# Editing a minibinder against a Caldilinea VapC toxin

## The starting design

The starting design was a 66-residue helical minibinder that rested its third helix against the target, with support from its first. The target was a type II toxin-antitoxin system VapC family toxin from Caldilinea sp. All structures and outcomes described here are model predictions, untested by experiment.

Target sequence: MIYLDTSALVAYYVPEPLSDIAQERLLAASAVMVSELAQIEFFSALALRQRLGHLSLSDAQRVATLFASHLAQGLYISLHLSSAVYQQAQMYIRRFDLAVKAPDALHLATAAFAQAPLVTADRQLARNAELLDIPCELLSP

Starting binder sequence: DDDDDDELEEIEKKLEKILKKKGNIDPKKIKRLAKLIYLLSKADDDDEKFDLWIKVVDAEFEIKRN

Predicted starting complex, target first:
């Protein structure tokens, strides 16, 4: 069972160099968790790619519909961000020795509370997970 | 043609290896996913690649549903 951040979701749904690696990891997993934060961030990432002209409106709509359908079918374990997750994320930031932003800290805390390895394409997030002893798998070539 | 069949069989075997840890998977669904991956590997056109990728992602979830 694995927890995906937003970068891993994008790598999976939007064709890019990491898509094959993301596909293999999701295919092998017994269960895949996505937080409510990752879900909103995913749709925001599609909107940004569309605004920048990297993804057509039609293709952004197709990907968004596909992911929404997978959520509706219960194919992901959707995680709520509890008060405890917010408290832990605050503690990660309050170390003041990590380059971690609020969404990153929330992903780290959510993965830790879910007791599932964080799967990410974000190298800085993976380094922060290592420094916090949070199990993490970096999607890389 | 023989090279195409060999490549498709390699994709099927890779998928079976990845998926066998989880018990009984419908062989027809594995064959369909493998065929889509194979067609994607041969696509030249960006619109065709995107269409096939959407189908690959959806077919993967249909396998994991059951």

Along helix 3, binder F50 packed against target P15, L55, D59 and V63, and binder W53, V57, E60 and F61 gathered around target Y12. Binder K64 hydrogen-bonded to the target backbone at L26, L27 and A29. From helix 1, binder I18 and L19 covered target L27, and binder K14 formed a salt bridge with target E24.

Each mutant carried edits to the binder and was compared with the incumbent, the best design up to that point.

## L19M and F61H

Per the model, L19M with F61H probably did not alter affinity for the target. Methionine covered target L27 as leucine had. Histidine kept the ring packing against target Y12, H70, L75 and Y76 and added hydrogen bonds to both tyrosines, perhaps only repaying the cost of burying a more polar ring. The starting design remained the incumbent.

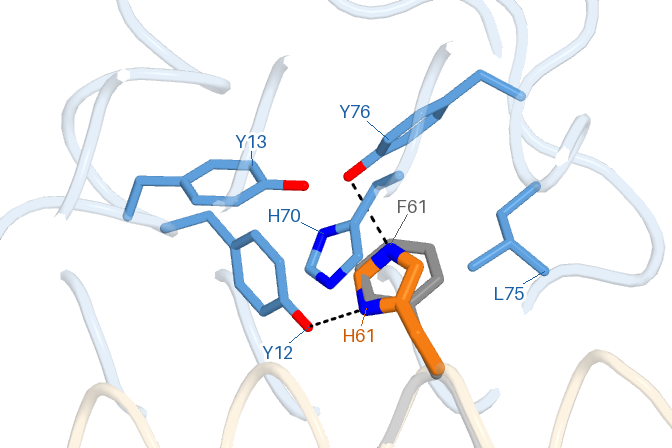
Binder edit F61H beside target Y12, H70, L75 and Y76, with the old side chain in gray, the new one in orange and target residues in blue. The close-ups each come from a single predicted structure, whose polar contacts are dashed; the discussion ignores those that don't recur across predictions.

## K14N

Once K14N was introduced, the predicted interaction persisted essentially unaltered. The short, neutral asparagine gave up the salt bridge and only grazed target E24. That ion pair apparently contributed little, as is common where water competes for the charges. The edit was not kept.

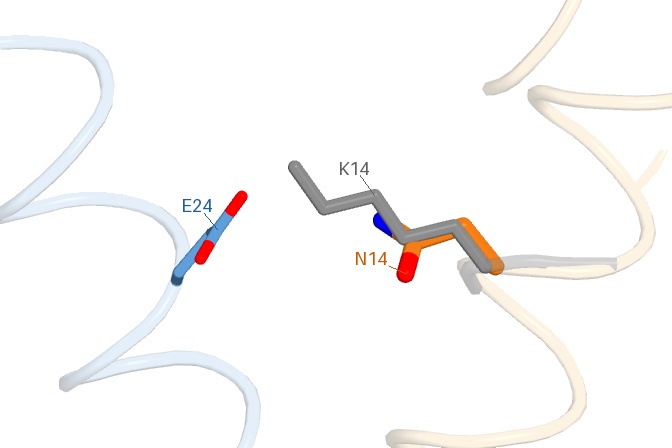
Binder edit K14N with target E24.

## I18D and F50R

The I18D/F50R mutant was predicted to bind far worse and was dropped. It had no reliable bound arrangement, so its contacts could not be read. Binder I18 had packed against target L27 and A28, and binder F50 against a largely nonpolar patch. Charges probably suited such surfaces poorly, but this mutant could not apportion the loss.

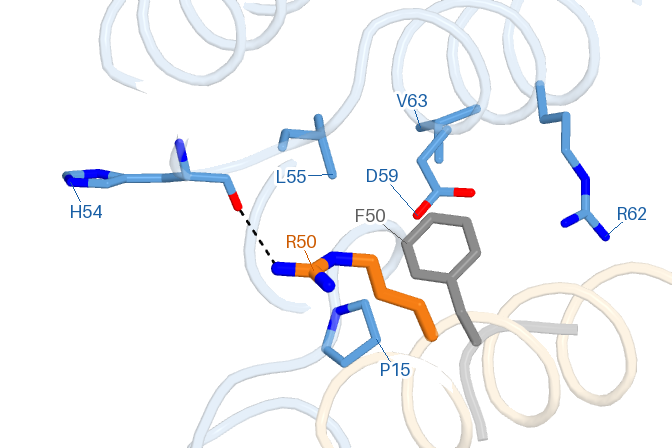
Binder edit F50R with target P15, L55, D59, R62 and V63.

## K14F

The K14F edit compromised predicted affinity and was discarded. The model could no longer place the binder with confidence. Since asparagine had shed the salt bridge to target E24 at no cost, the likelier problem was a bulky, nonpolar ring at a polar site.

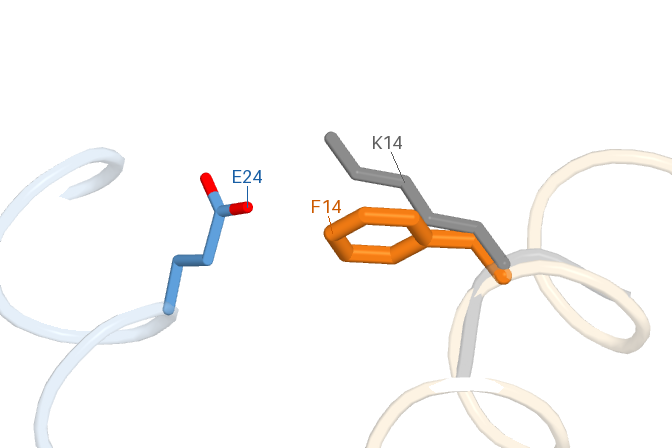
Binder edit K14F with target E24.

## F50R

With F50R alone, the binder appeared in the model to bind less tightly, and its placement was again uncertain. Arginine might have paired with target D59, but it seemed a poor substitute for a ring lying against target P15, L55 and V63. The decline was smaller than with I18D included, suggesting that the aspartate had done additional harm. F50 stayed.

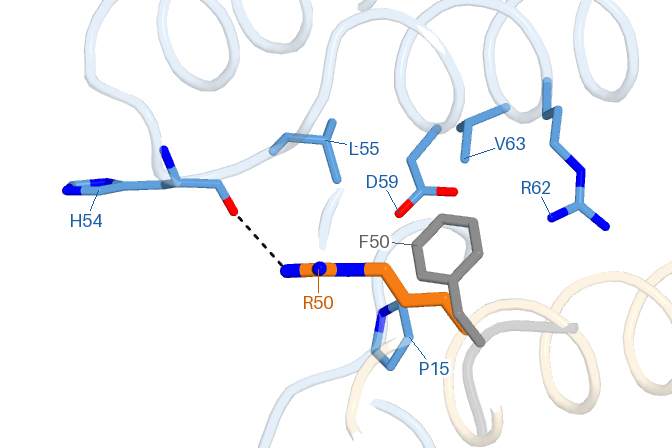
Binder edit F50R shown against target P15, L55, D59 and V63.

## K64Q and R65Q

The next mutant combined K64Q and R65Q, and the computed outcome was no appreciable change. Binder Q64 kept the hydrogen bond to the backbone of target L26 but lost those to target L27 and A29, along with its packing on L27. Binder Q65 still lay against target L75 and gained a hydrogen bond to target Q73, while binder K22 picked up the backbone of target L27. Gains and losses may have cancelled, and neither edit was retained.

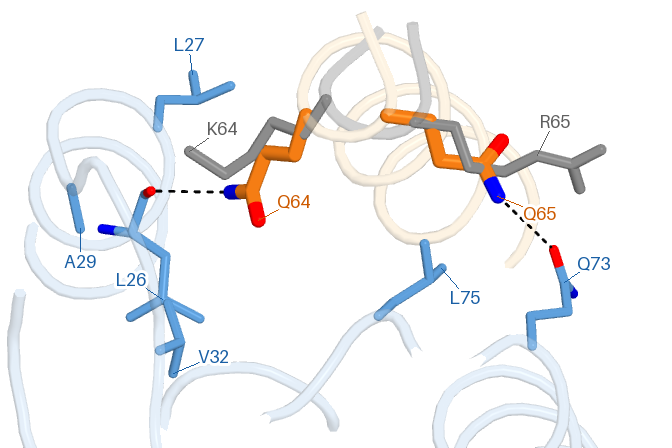
Binder edits K64Q and R65Q with target L26, L27, A29, Q73 and L75.

## E60T

Per the model, E60T probably boosted affinity. Glutamate had hydrogen-bonded to target Y12 and the backbone of target L27. Threonine instead bonded to target Q23 and packed against Q23 and L27, and binder L33 in helix 2 also reached target L27. A plausible explanation was that a neutral side chain cost less to bury beside a leucine than a carboxylate did. This mutant became the incumbent.

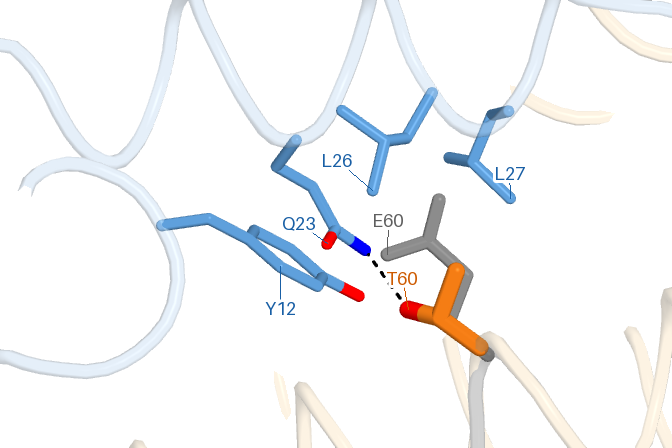
Binder edit E60T with target Y12, Q23, L26 and L27.

## K14R and K64Q

Once K14R and K64Q were introduced, the modelled interaction stayed about as strong. Arginine preserved the salt bridge with target E24, as expected of another long cation. Glutamine again held the backbone of target L26 and let go of target A29, a bond that seemed dispensable. The incumbent was unchanged.

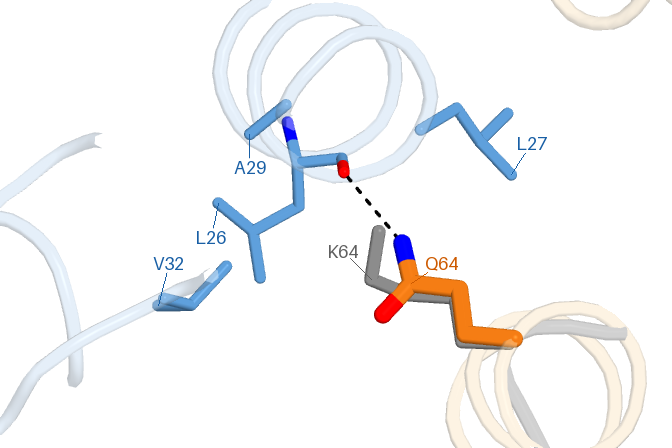
Binder edit K64Q with target L26, L27, A29 and V32.

## K14L and F50L

The K14L/F50L mutant showed far weaker predicted binding and was rejected. Binder L14 made no lasting contact in place of the salt bridge. Binder L50 still touched target P15 and D59 but no longer reached target L55 or V63, and binder D47 came close to the like-charged target D59. Incomplete filling of that patch and a nonpolar residue at binder position 14 could both have contributed.

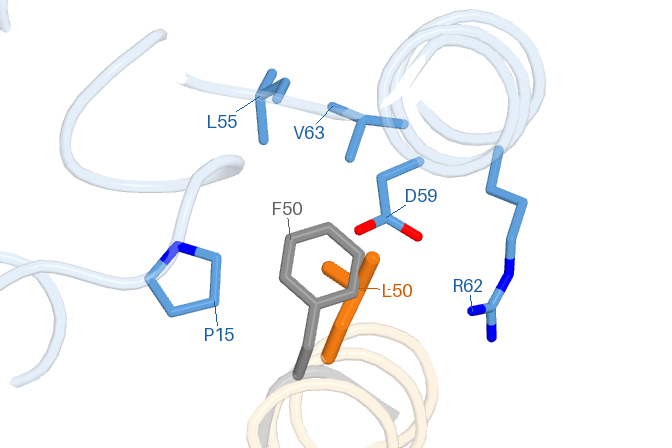
Binder edit F50L with target P15, L55, D59 and V63.

## L15M and L33F

The L15M and L33F edits together lowered predicted affinity and were not kept. Binder position 15 only brushed target L27 before and after, and binder F33 packed against that residue as L33 had. The contacts did not explain the decline, although the new side chains may have disturbed packing between the binder's own helices.

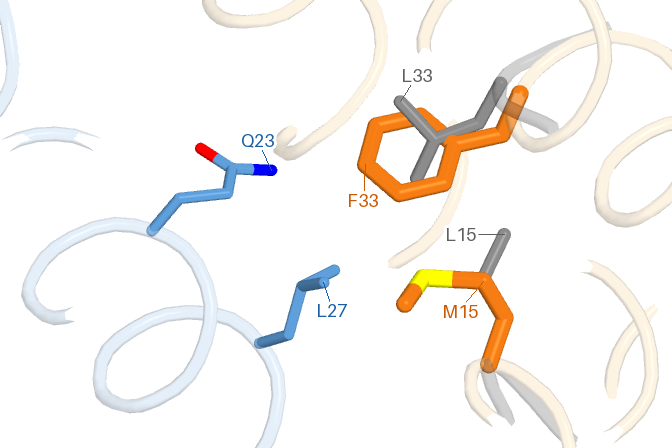
Binder edits L33F and L15M with target Q23 and L27.

## W53H

With W53H, the binder was expected to bind more tightly. Tryptophan had hydrogen-bonded to the backbone of target Y12 and spread across target Y12, P15, S19 and Q23. Histidine bonded to the backbone of both target Y12 and Y13 and settled against target V14 and P15. Elsewhere, binder F50, T60 and K64 gained packing on target R62, Y12 and L26, respectively, so the smaller ring may have let helix 3 seat better. W53H joined E60T in the incumbent.

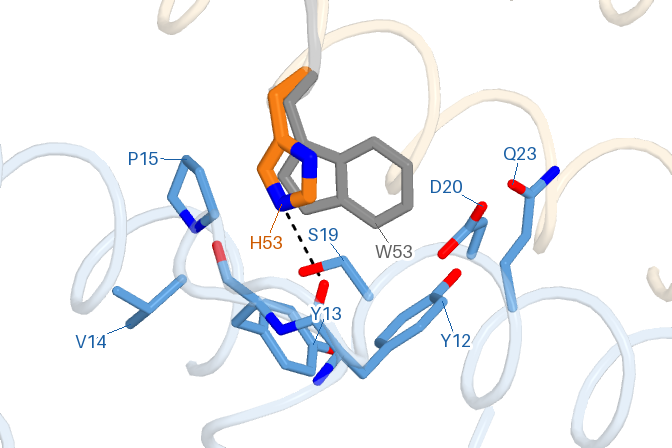
Binder edit W53H with target Y12, Y13, V14, P15, S19 and Q23.

## T60Q

The following edit was T60Q, and the predicted result was no real change. Glutamine kept the packing against target Y12 and L27 and bonded to the backbone of target Q23, while a few contacts shifted elsewhere. Because glutamine is about as large as glutamate, this suggested that the earlier gain came more from removing charge than from reducing size. T60 stayed.

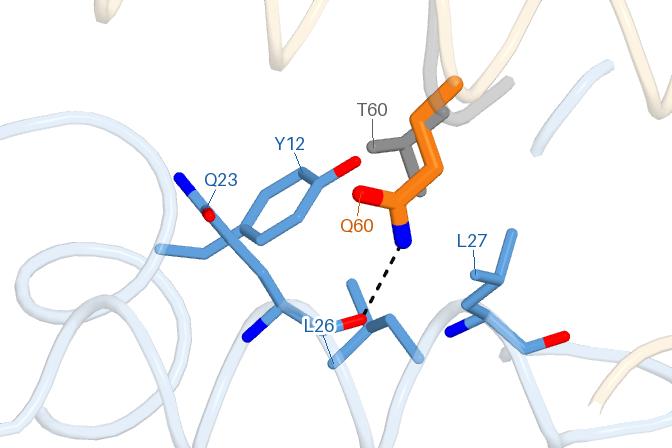
Binder edit T60Q with target Y12, Q23, L26 and L27.

## H53L

Per the model, H53L probably lowered affinity by a large margin. Leucine packed against target Y13, V14 and P15 but could not hydrogen-bond to the backbone. Binder V57 and T60 also lost contacts with target Y12, and binder D47 approached the like charge of target D59. A branched side chain in place of a flat ring may have unsettled the whole helix. H53 was retained.

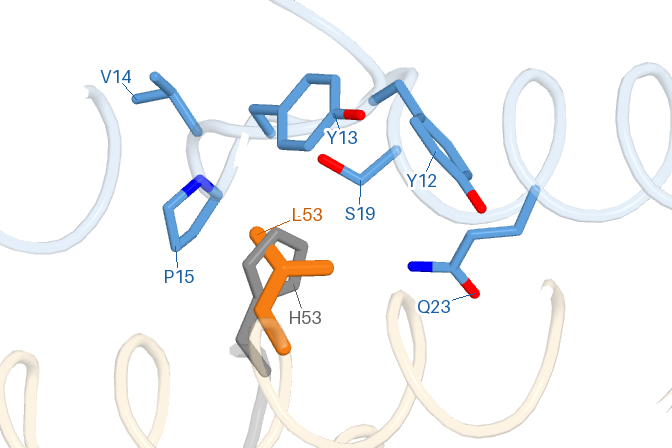
Binder edit H53L with target Y12, Y13, V14 and P15.

## K64Q

Once K64Q was introduced by itself, the computed interaction was about the same. Glutamine kept the bond to the backbone of target L26 but lost the packing there and the bond to target A29. Binder K22 again reached the backbone of target L27, possibly compensating. A positive charge seemed unnecessary at binder position 64, but the edit brought no gain and was not adopted.

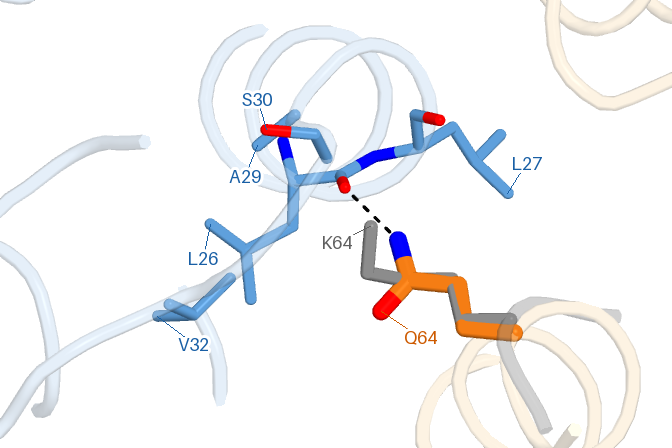
Binder edit K64Q beside target L26, L27, A29 and S30.

## K55Q and R65M

The K55Q/R65M mutant was predicted to bind better and became the incumbent. Binder position 55 had no stable target contact in either form. At binder position 65, methionine traded arginine's hydrogen bond to target Q73 for packing against target G74 as well as L75. Binder F61 and K64 gained packing on target Q73 and L75, respectively, while binder D58 lost hold of target L66 and H70. A flexible nonpolar chain plausibly suited this loop, but its effect was not separated from that of K55Q.

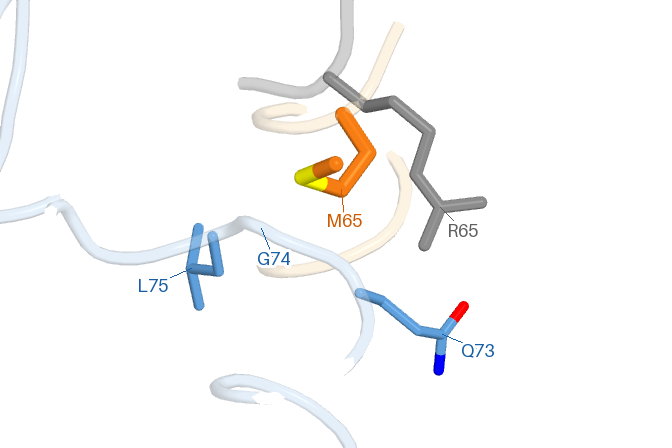
Binder edit R65M with target Q73, G74 and L75.

## K20A and D58E

The K20A and D58E edits together boosted predicted affinity, and both were carried forward. Binder position 20 had no persistent target contact before or after. The longer E58 only just reached target L66, and binder K14 added packing against target E24. These small shifts did not clearly explain the gain. Alanine and glutamate favor helices more than the residues they replaced, so a steadier binder fold was one possibility.

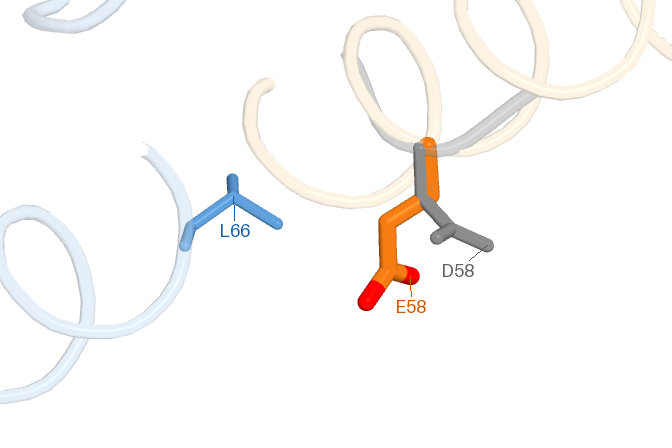
Binder edit D58E with target L66.

## K22R

With K22R, the binder appeared in the model to bind just as tightly. Lysine had made only glancing contact with target L27, and arginine made none that lasted. Exchanging cations at the edge of the interface apparently mattered little, and K22 stayed.

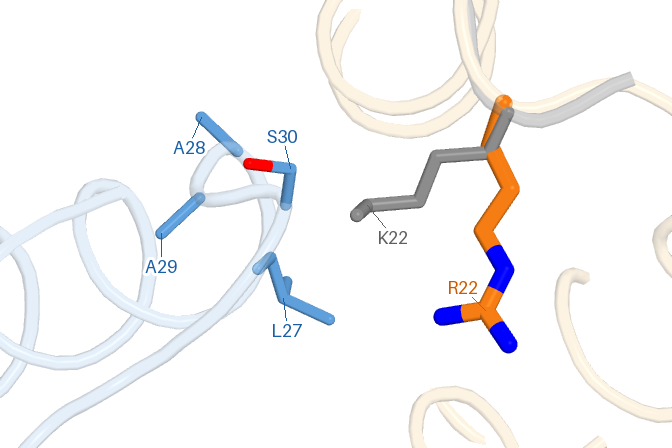
Binder edit K22R with target L27, A28, A29 and S30.

## H53F

The edit H53F was made, and the computed outcome was no change in binding. Phenylalanine lost histidine's backbone hydrogen bonds but kept the packing against target Y13, V14 and P15 and extended it to target Y12 and S19. Those bonds were therefore apparently replaceable. Given the result with leucine, a flat ring smaller than tryptophan's seemed to be the common requirement. The incumbent kept H53.

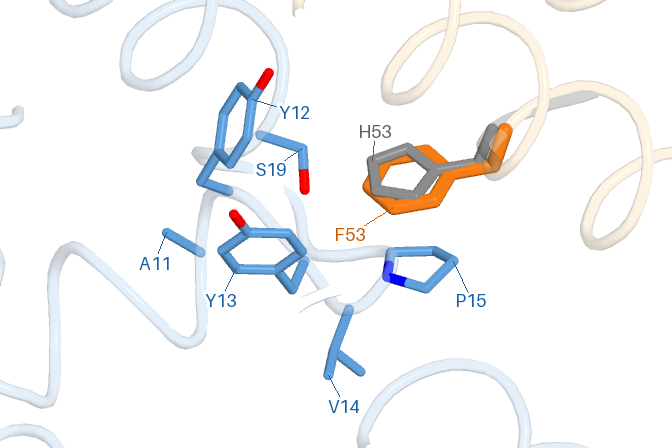
Binder edit H53F with target Y12, Y13, V14, P15 and S19.

## The final design

The best design overall carried K20A, W53H, K55Q, D58E, E60T and R65M. It was predicted to bind far better than the starting design, and its interface was modelled with confidence.

Final binder sequence: DDDDDDELEEIEKKLEKILAKKGNIDPKKIKRLAKLIYLLSKADDDDEKFDLHIQVVEATFEIKMN

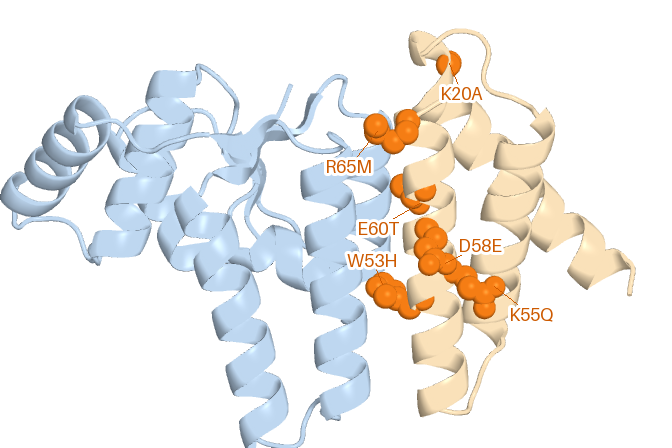
The whole final complex, with the target in pale blue, the binder in pale orange and the side chains that differ from the start as orange spheres.

## What the target wants from a binder

The predictions favored an interface carried by helix 3. They preferred phenylalanine at binder position 50, against target P15 and V63, and histidine or phenylalanine at binder position 53, against target Y13, V14 and P15. Binder position 60 did best with neutral threonine or glutamine between target Y12 and L27. Binder positions 61 and 64 accommodated a ring and a long hydrogen-bond donor, respectively. Methionine at binder position 65, against target G74 and L75, was favored in combination with K55Q, and K20A with D58E was likewise supported only as a pair.

Binder I18, L19 and L33 supplied nonpolar cover for target L27. Binder I54 and V57 packed against target L66, and binder D51 paired with target R62, though these last three binder positions were never varied. Binder position 14 accepted polar residues with or without a salt bridge.

The predictions disfavored arginine at binder position 50, leucine at 53, phenylalanine at 14 and a return to glutamate at 60. They also argued against I18D, K14L with F50L, and L15M with L33F, although none of those edits was examined alone.